Q: What chemical problem does this site pose for a nanobody?

A: The target is the HTH gntR-type domain of YieP, an uncharacterized transcriptional regulator from Escherichia coli. The site mixes positively charged lysines and arginines with small greasy patches and a few acidic or polar residues. A binder has to answer the charge while still burying enough hydrophobic surface.

Q: Here are the sequences, each numbered sequentially along the chain shown.
Target: KNLSYVLAEKLAQRILKGEYEPGTILPGEIELGEQFGVSRTAVREAVKTLTAKGMVLPRPRIGTRVMPQ
Starting nanobody: QVQLQESGGGLVQAGGSLRLSCAASGSIFGRNLMGWYRQAPGKQRELVAAINSRGVPNYANSVKGRFTISRDNAANTVYLQMNSLKPEDTAVYYCNVLDIEDDDDYEEYWGQGTQVTVSS

Predicted structure:
Amino acid sequence: KNLSYVLAEKLAQRILKGEYEPGTILPGEIELGEQFGVSRTAVREAVKTLTAKGMVLPRPRIGTRVMPQ
Amino acid sequence: QVQLQESGGGLVQAGGSLRLSCAASGSIFGRNLMGWYRQAPGKQRELVAAINSRGVPNYANSVKGRFTISRDNAANTVYLQMNSLKPEDTAVYYCNVLDIEDDDDYEEYWGQGTQVTVSS
């Protein structure tokens, strides 16, 4: 059981609820790790899961963009 | 094994205030995320606010500026001060604790819920 999946579910719910508007940038790895009390590795893996689902698009030096649902 | 006990819910008129409390019993690791979710009839459960063990809070957009989350680490208790309440805040409020030793050793706990009803 991996904490990254719990975090991915929580972030997915926030995206679906509109807490993160499509086209905006998610908080960074450091900020998300602080907010959820989890390692940066867990955040990175959660973002990979959301990327695979098409919910976000990570861009180097820009950040992770929330995609339209 | 952790048990969560919510208190402080009730009926209040719009514009009023309530303070929710949630005490966690049992052994808790030093790293954890405590918070509150709510669910209104016919809606999905949603985050209201969460606060990590270092005291860093985060809030849903709908409650920012009106609700304040805080915690007492010595008592393993999280609080939600709800001011300027609106009928839209009516829901069952659930305490949530994500208790973390590491990425592979964690537990998530939920309280039974406490009803908050805001009348117009």

A: Every structure and every effect we discuss is computed, with the interface judged from predicted models; nothing is measured. In the starting model, the binder's CDR3 does much of the work: Tyr106 packs on target Lys1, Asn2, Leu3 and Val6, Asp103 hydrogen-bonds to Ser39, and Glu108 forms a salt bridge with Lys10. From CDR1, Leu33 packs on Phe36. From CDR2, Arg54 pairs with Glu34.

Q: If we swap in Val56 to Arg in CDR2 with Leu98 to Tyr, Asp103 to Leu and Asp104 to Gln in CDR3, does the binder hold on any differently?

A: Yes, it is predicted to lose hold by a large margin, so the template stays. Leu98 packs on target Leu3, and Asp103 bonds to Leu3 and Ser39; the variant gives no dependable pose in which to look for replacements. Two acidic side chains vanish near a basic site, which may contribute, but four mutations came together.

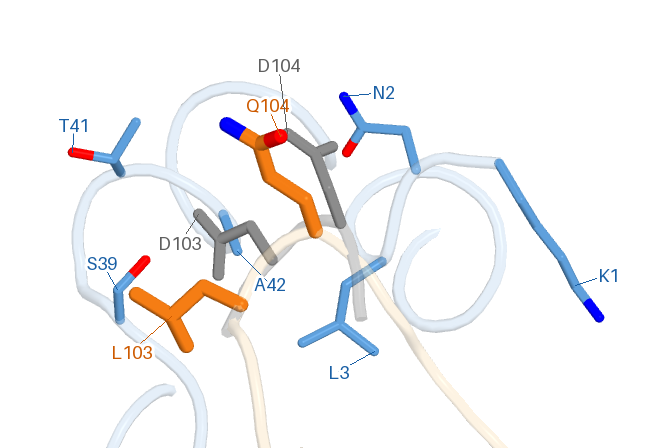
Asp103 to Leu and Asp104 to Gln, old side chains gray and new ones orange, laid onto the earlier design's pose beside target Lys1, Asn2, Leu3, Ser39, Thr41 and Ala42 in blue. Here and below, any dashes link polar atoms that lie close in one sampled model; the text follows the consensus of the predictions, so the two can differ.

Q: Should Tyr59 to Asp, at the end of CDR2, with Asp103 to Tyr in CDR3, be considered a downgrade from the template?

A: Yes, a large predicted downgrade, and the template is kept. Tyr59 bonds to target Arg14 through its backbone, while Asp103 holds Leu3 and Ser39. The variant's placement is too uncertain to read. Tyrosine is bulkier than aspartate and uncharged, so it may not fit the same place.

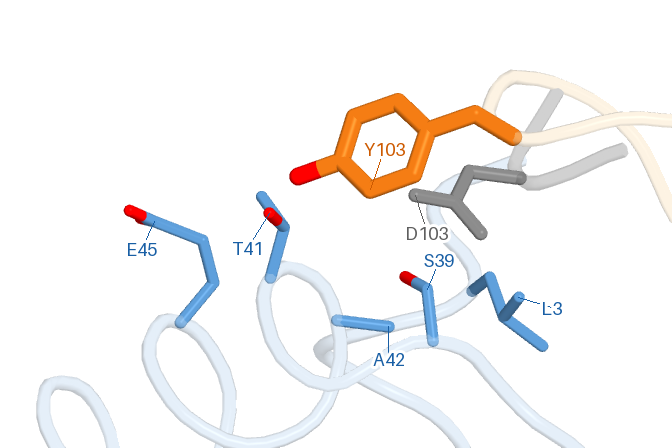
Asp103 to Tyr, near target Leu3, Ser39, Thr41, Ala42 and Glu45.

Q: Does pairing Asn52 to Ala in CDR2 with Asp102 to Ser in CDR3 leave binding unchanged?

A: No, predicted binding goes up, and this variant becomes the template. Asn52 gives up a side-chain hydrogen bond to the backbone of Glu34, and Ala52 only grazes Glu34 through Gly37. Ser102 gains light contact with Leu3, where Asp102 had none. The Arg54 salt bridge with Glu34 also disappears, so the listed contacts don't explain the gain.

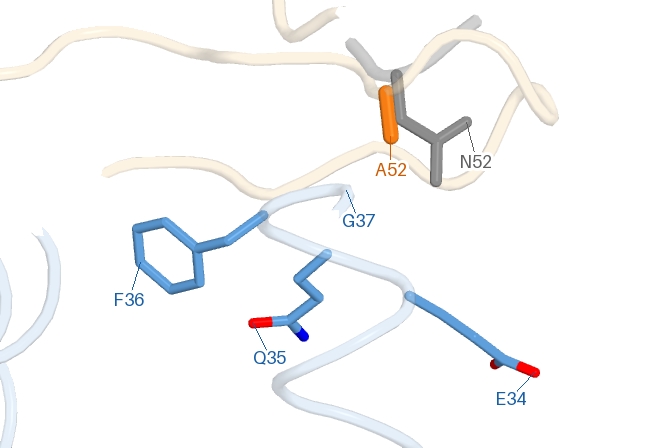
Asn52 to Ala, beside target Glu34, Gln35, Phe36 and Gly37.

Q: If we swap in Arg31 to Leu in CDR1 and Ile100 to Val in CDR3, does the binder hold the target any differently?

A: Yes, it is predicted to hold better, and both mutations carry forward. Arg31 packs on Gly37, whereas Leu31 has no steady contact; Val100 keeps the packing on Leu3. Nearby, Asn32 now bonds to the Gly37 backbone and Asn96 to Lys10, while Tyr59 loses Arg14 and Asp103 loses Ser39. The new polar contacts may outweigh the lost ones, though neither mutation can be credited alone.

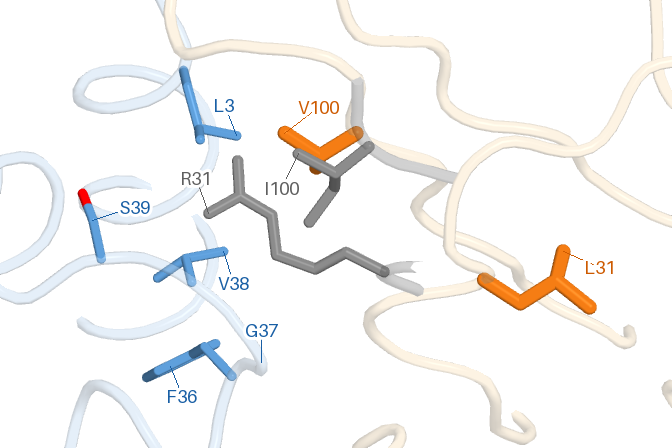
Arg31 to Leu and Ile100 to Val, with target Leu3, Phe36, Gly37, Val38 and Ser39.

Q: Is the variant with Ala52 to Tyr in CDR2 and Leu98 to Trp in CDR3 a downgrade?

A: Yes, a large one by prediction, so the template is unchanged. Ala52 lightly touches Glu34 through Gly37, and Leu98 packs on Leu3. Both replacements are much larger and aromatic, and crowding is a plausible cause, but the model finds no reliable pose to confirm it.

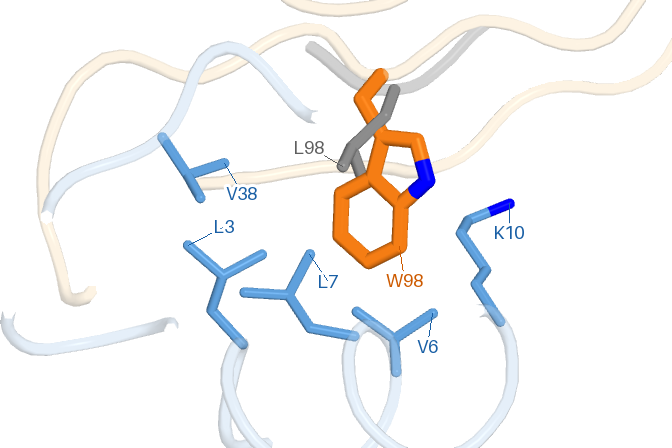
Leu98 to Trp, laid onto the earlier design's pose with target Leu3, Val6, Leu7, Lys10 and Val38.

Q: Does Leu33 to Thr in CDR1 with Tyr106 to Phe in CDR3 leave binding unchanged?

A: No, predicted binding drops far, and the template stays. Leu33 packs on Phe36; Thr33 instead hydrogen-bonds to that residue's backbone. Phe106 keeps Tyr106's packing on Lys1, Asn2, Leu3 and Val6 but loses a backbone hydrogen bond to Lys1. Asp103 regains Ser39, yet Val56 and Asn96 lose contacts. Threonine is smaller and more polar, so it probably serves the greasy contact with Phe36 less well.

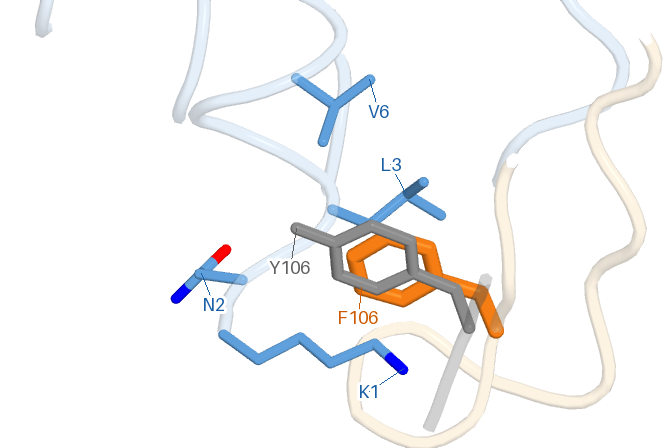
Tyr106 to Phe, against target Lys1, Asn2, Leu3 and Val6.

Q: If Ala50 to Gln in CDR2 and Asp103 to Val in CDR3 go in, does the binder hold on differently?

A: Yes, the prediction is a heavy loss of hold, and the template remains. Ala50 makes no steady target contact, while Asp103 packs on Leu3 and shares a backbone hydrogen bond with it. No trustworthy pose shows what Val103 does. Valine cannot supply aspartate's charge or polarity, a possible reason for the loss.

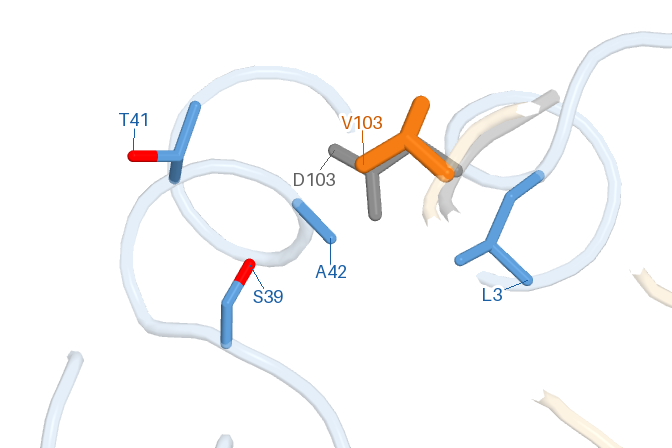
Asp103 to Val, near target Leu3, Ser39, Thr41 and Ala42.

Q: Would Asn32 to Tyr in CDR1 together with Tyr106 to Trp in CDR3 count as a downgrade?

A: Yes, a large predicted downgrade; the template is retained. Asn32 bonds to the Gly37 backbone, and Tyr106 covers Lys1, Asn2, Leu3 and Val6. Both new side chains are larger, so poor fit is a reasonable guess, but without a settled pose the two cannot be separated.

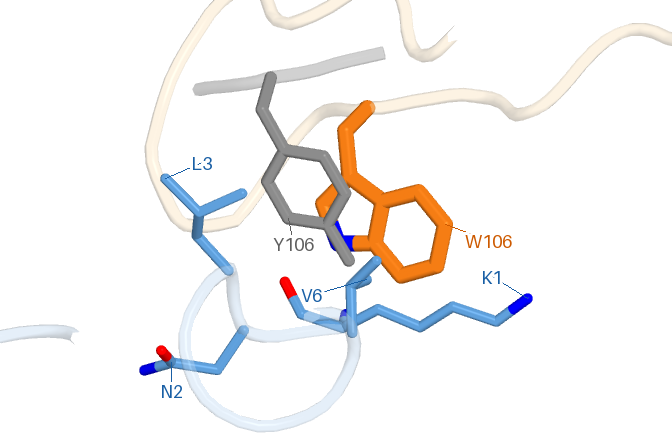
Tyr106 to Trp, beside target Lys1, Asn2, Leu3 and Val6.

Q: Does Phe29 to Ser in CDR1 with Tyr106 to Phe in CDR3 leave binding unchanged?

A: Yes, about unchanged by prediction, and the template is kept. Residue 29 has no steady target contact either way. Phe106 again keeps the packing and loses the backbone bond to Lys1, so the aromatic ring probably matters more here than the hydroxyl. Since Tyr106 to Phe costs little in this template, the earlier drop alongside Leu33 to Thr points mainly to position 33.

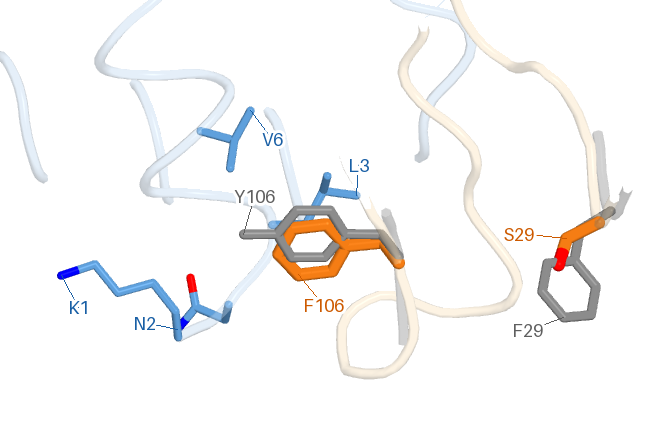
Tyr106 to Phe, from the variant that also carries Phe29 to Ser, with target Lys1, Asn2, Leu3 and Val6.

Q: If we combine Tyr59 to Trp in CDR2 with Asn96 to Arg, Val100 to Ser and Glu108 to Pro in CDR3, does the binder hold any differently?

A: Yes, it is predicted to lose hold badly, so none of these is kept. Asn96 hydrogen-bonds to Lys10, Glu108 forms a salt bridge with it, Val100 packs on Leu3, and Tyr59 brushes Glu19. The variant yields no credible pose. Adding a positive charge and removing a negative one near Lys10 likely hurts, though the four effects are entangled.

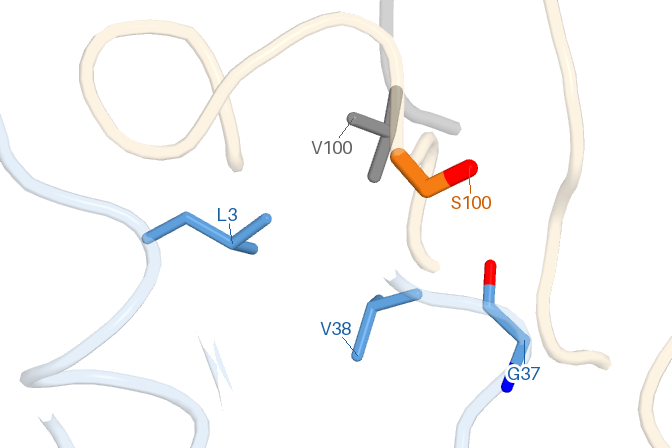
Val100 to Ser, laid onto the earlier design's pose near target Leu3, Gly37 and Val38.

Q: Is the variant with Leu31 to Arg in CDR1, Arg54 to Lys and Tyr59 to Pro in CDR2, and Glu101 to Ile in CDR3 a downgrade from the template?

A: No, a predicted upgrade, and all four mutations join the template. Arg31, restored, lightly touches Gly37, Val38 and Ser39. Pro59 still grazes Glu19, and residues 54 and 101 have no steady contact before or after. Elsewhere, Leu98 packs on Lys10, Asp103 bonds to Ser39 and Asp105 to the Lys1 backbone, while Asn32 loses Gly37. The gain may come from this resettled CDR3, but no single mutation earns the credit.

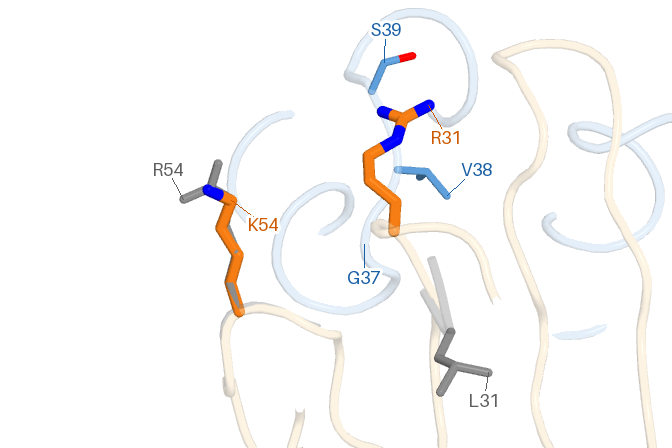
Leu31 to Arg and Arg54 to Lys, the old binder laid onto the new pose, with target Gly37, Val38 and Ser39.

Q: Does Val100 to Phe with Asp105 to Ser, both in CDR3, leave binding unchanged?

A: No, predicted binding falls far, and the template stands. Phe100 packs on Leu3 and Val38, which Val100 only skims. Ser105, however, loses the hydrogen bond to the Lys1 backbone, and Asp103 loses Ser39. More greasy contact evidently doesn't compensate; losing a negative charge beside Lys1 may be part of the cost.

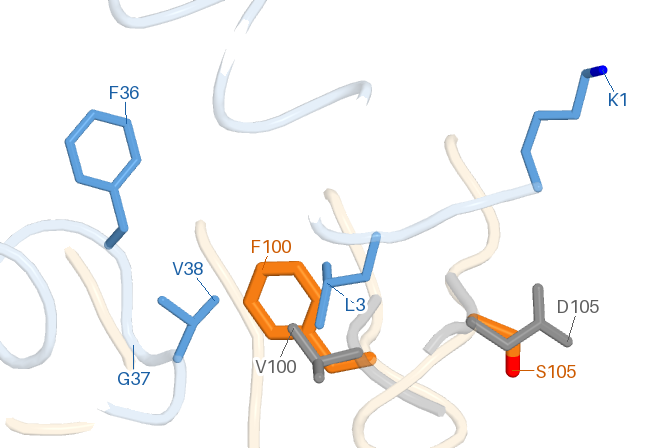
Val100 to Phe and Asp105 to Ser, beside target Lys1, Leu3, Phe36, Gly37 and Val38.

Q: If Leu98 to Ile and Asp104 to Gly are swapped into CDR3, does the binder hold on any differently?

A: Yes, it is predicted to lose much of its hold, and the template is unchanged. Leu98 packs on Val6 and Lys10, while Asp104 shares a backbone hydrogen bond with Leu3. No firm pose emerges. Glycine can make a loop more flexible, which may matter, but isoleucine's different shape could too.

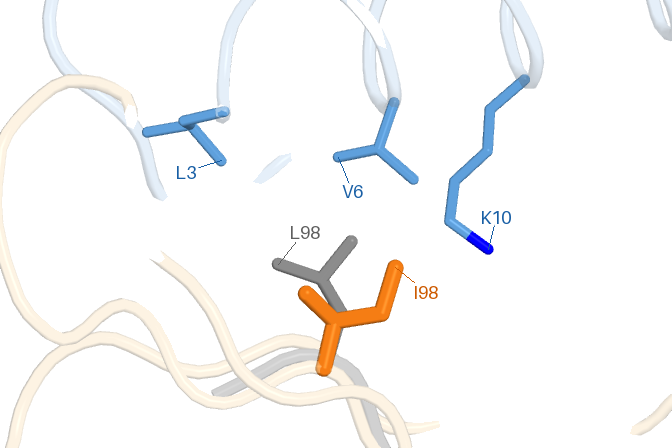
Leu98 to Ile, laid onto the earlier design's pose with target Leu3, Val6 and Lys10.

Q: Should Pro59 to Tyr in CDR2, with Leu98 to Ile, Ile101 to Tyr and Tyr106 to Phe in CDR3, be considered a downgrade?

A: Yes, a large predicted downgrade, and the template stays. Pro59 barely meets Glu19 and Ile101 meets nothing steadily, so the contacts at stake are Leu98 on Val6 and Lys10, and Tyr106 on Lys1 through Val6. The pose is unreliable, and the contacts cannot say which mutation is to blame.

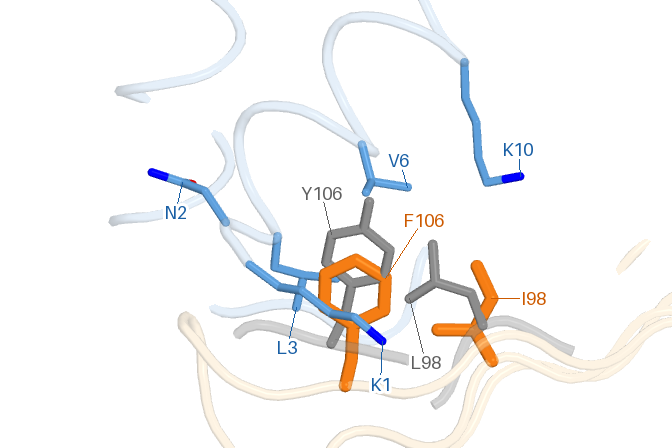
Tyr106 to Phe and Leu98 to Ile, near target Lys1, Asn2, Leu3, Val6 and Lys10.

Q: Does Pro59 to Leu in CDR2 with Tyr106 to Phe in CDR3 leave binding unchanged?

A: No, predicted binding goes down, plainly but less drastically than in many variants, so the template is kept. Leu59 still grazes Glu19, and Phe106 keeps its packing and even gains a backbone bond to Lys1. The losses lie elsewhere: Leu98 leaves Lys10, and Asp105 drops its bond to Lys1. Those may explain the decline, though not which mutation causes it.

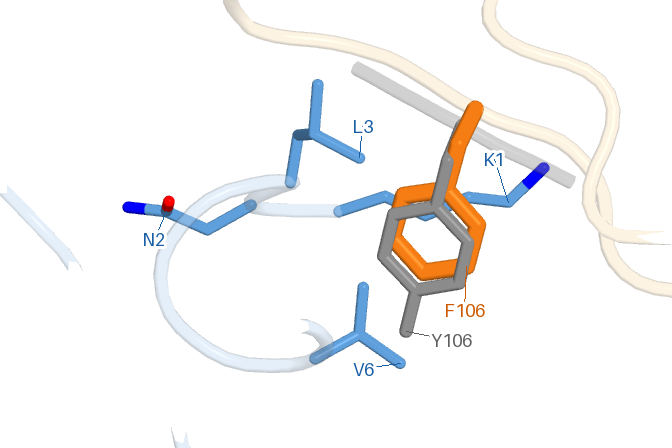
Tyr106 to Phe, from the variant that also carries Pro59 to Leu, with target Lys1, Asn2, Leu3 and Val6.

Q: If we swap in Leu33 to Ile in CDR1 and Asp103 to Asn in CDR3, does the binder hold any differently?

A: Yes, a large loss of hold is predicted, and the template remains. Leu33 packs on Phe36 and Asp103 bonds to Ser39. These are conservative replacements, yet no dependable pose results. Asparagine is close to aspartate in size but uncharged, so the missing charge may matter; the change at 33 could also contribute.

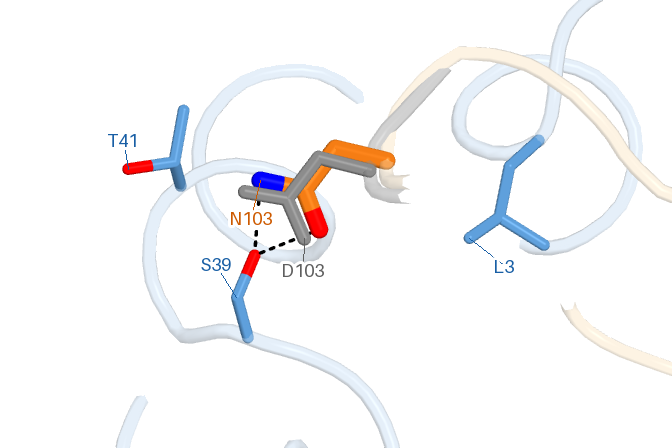
Asp103 to Asn, beside target Leu3, Ser39 and Thr41.

Q: Is Leu98 to Ile with Ser102 to Asp, both in CDR3, a downgrade from the template?

A: Yes, a large one by prediction, and the template is kept. Ile98 still packs on Lys10 but loses Val6. Asp102 touches Leu3 as lightly as Ser102 does, and Val100 gains packing on Leu3. The lost Val6 contact may contribute, but it seems a small change for so large a drop.

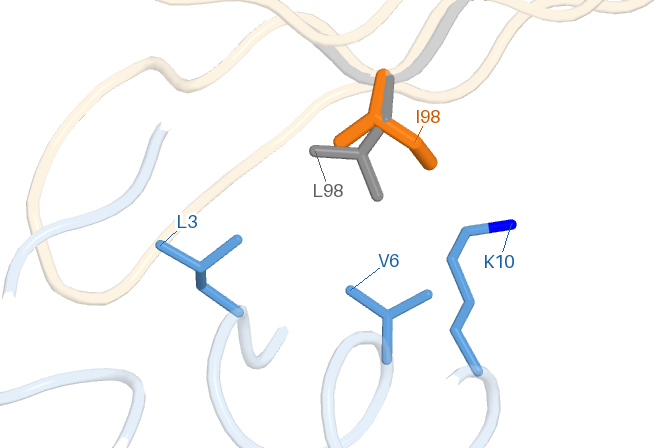
Leu98 to Ile, with target Leu3, Val6 and Lys10.

Q: Which design is best overall, and how does it differ from the start?

A: It is the template set by the four-mutation variant with Pro59 and Ile101, predicted to be far better than the start. It carries Asn52 to Ala, Arg54 to Lys, Tyr59 to Pro, Ile100 to Val, Glu101 to Ile and Asp102 to Ser; position 31 is arginine again.
Best design: QVQLQESGGGLVQAGGSLRLSCAASGSIFGRNLMGWYRQAPGKQRELVAAIASKGVPNPANSVKGRFTISRDNAANTVYLQMNSLKPEDTAVYYCNVLDVISDDDYEEYWGQGTQVTVSS

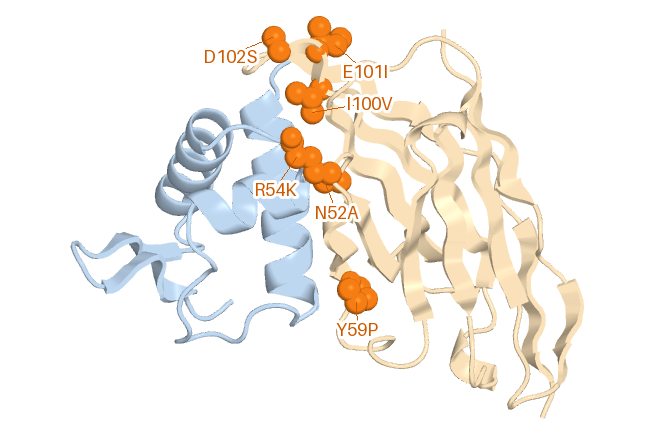
The whole final complex, target pale blue and binder pale orange, with the side chains that differ from the start as orange spheres.

Q: So what does this target want from a binder?

A: The predictions favor an acidic CDR3 with a greasy core. Glu107 and Glu108 form salt bridges with Lys1 and Lys10, and Asp105 bonds to the Lys1 backbone. Keep aspartate at 103: leucine, tyrosine, valine and asparagine all accompany large losses, though always with other mutations. Its bond to Ser39 is not strictly required, since one improved variant lacks it.

Leucine is favored at 98, against Val6 and Lys10; tyrosine, tryptophan and isoleucine all fare far worse in combination. Leucine also suits 33, against Phe36. Position 106 wants an aromatic ring: tyrosine is the safest choice, phenylalanine is tolerated in one setting, and tryptophan appears in a poor variant. Valine works at 100, while serine and phenylalanine accompany losses.

At the edge, small alanine suits 52 better than tyrosine appears to, and proline is acceptable at 59. Avoid added bulk at 52 and 98, and avoid trading away the acids that face the lysines. Because every variant combines mutations, these remain predicted preferences, and whether the final design truly binds is unknown.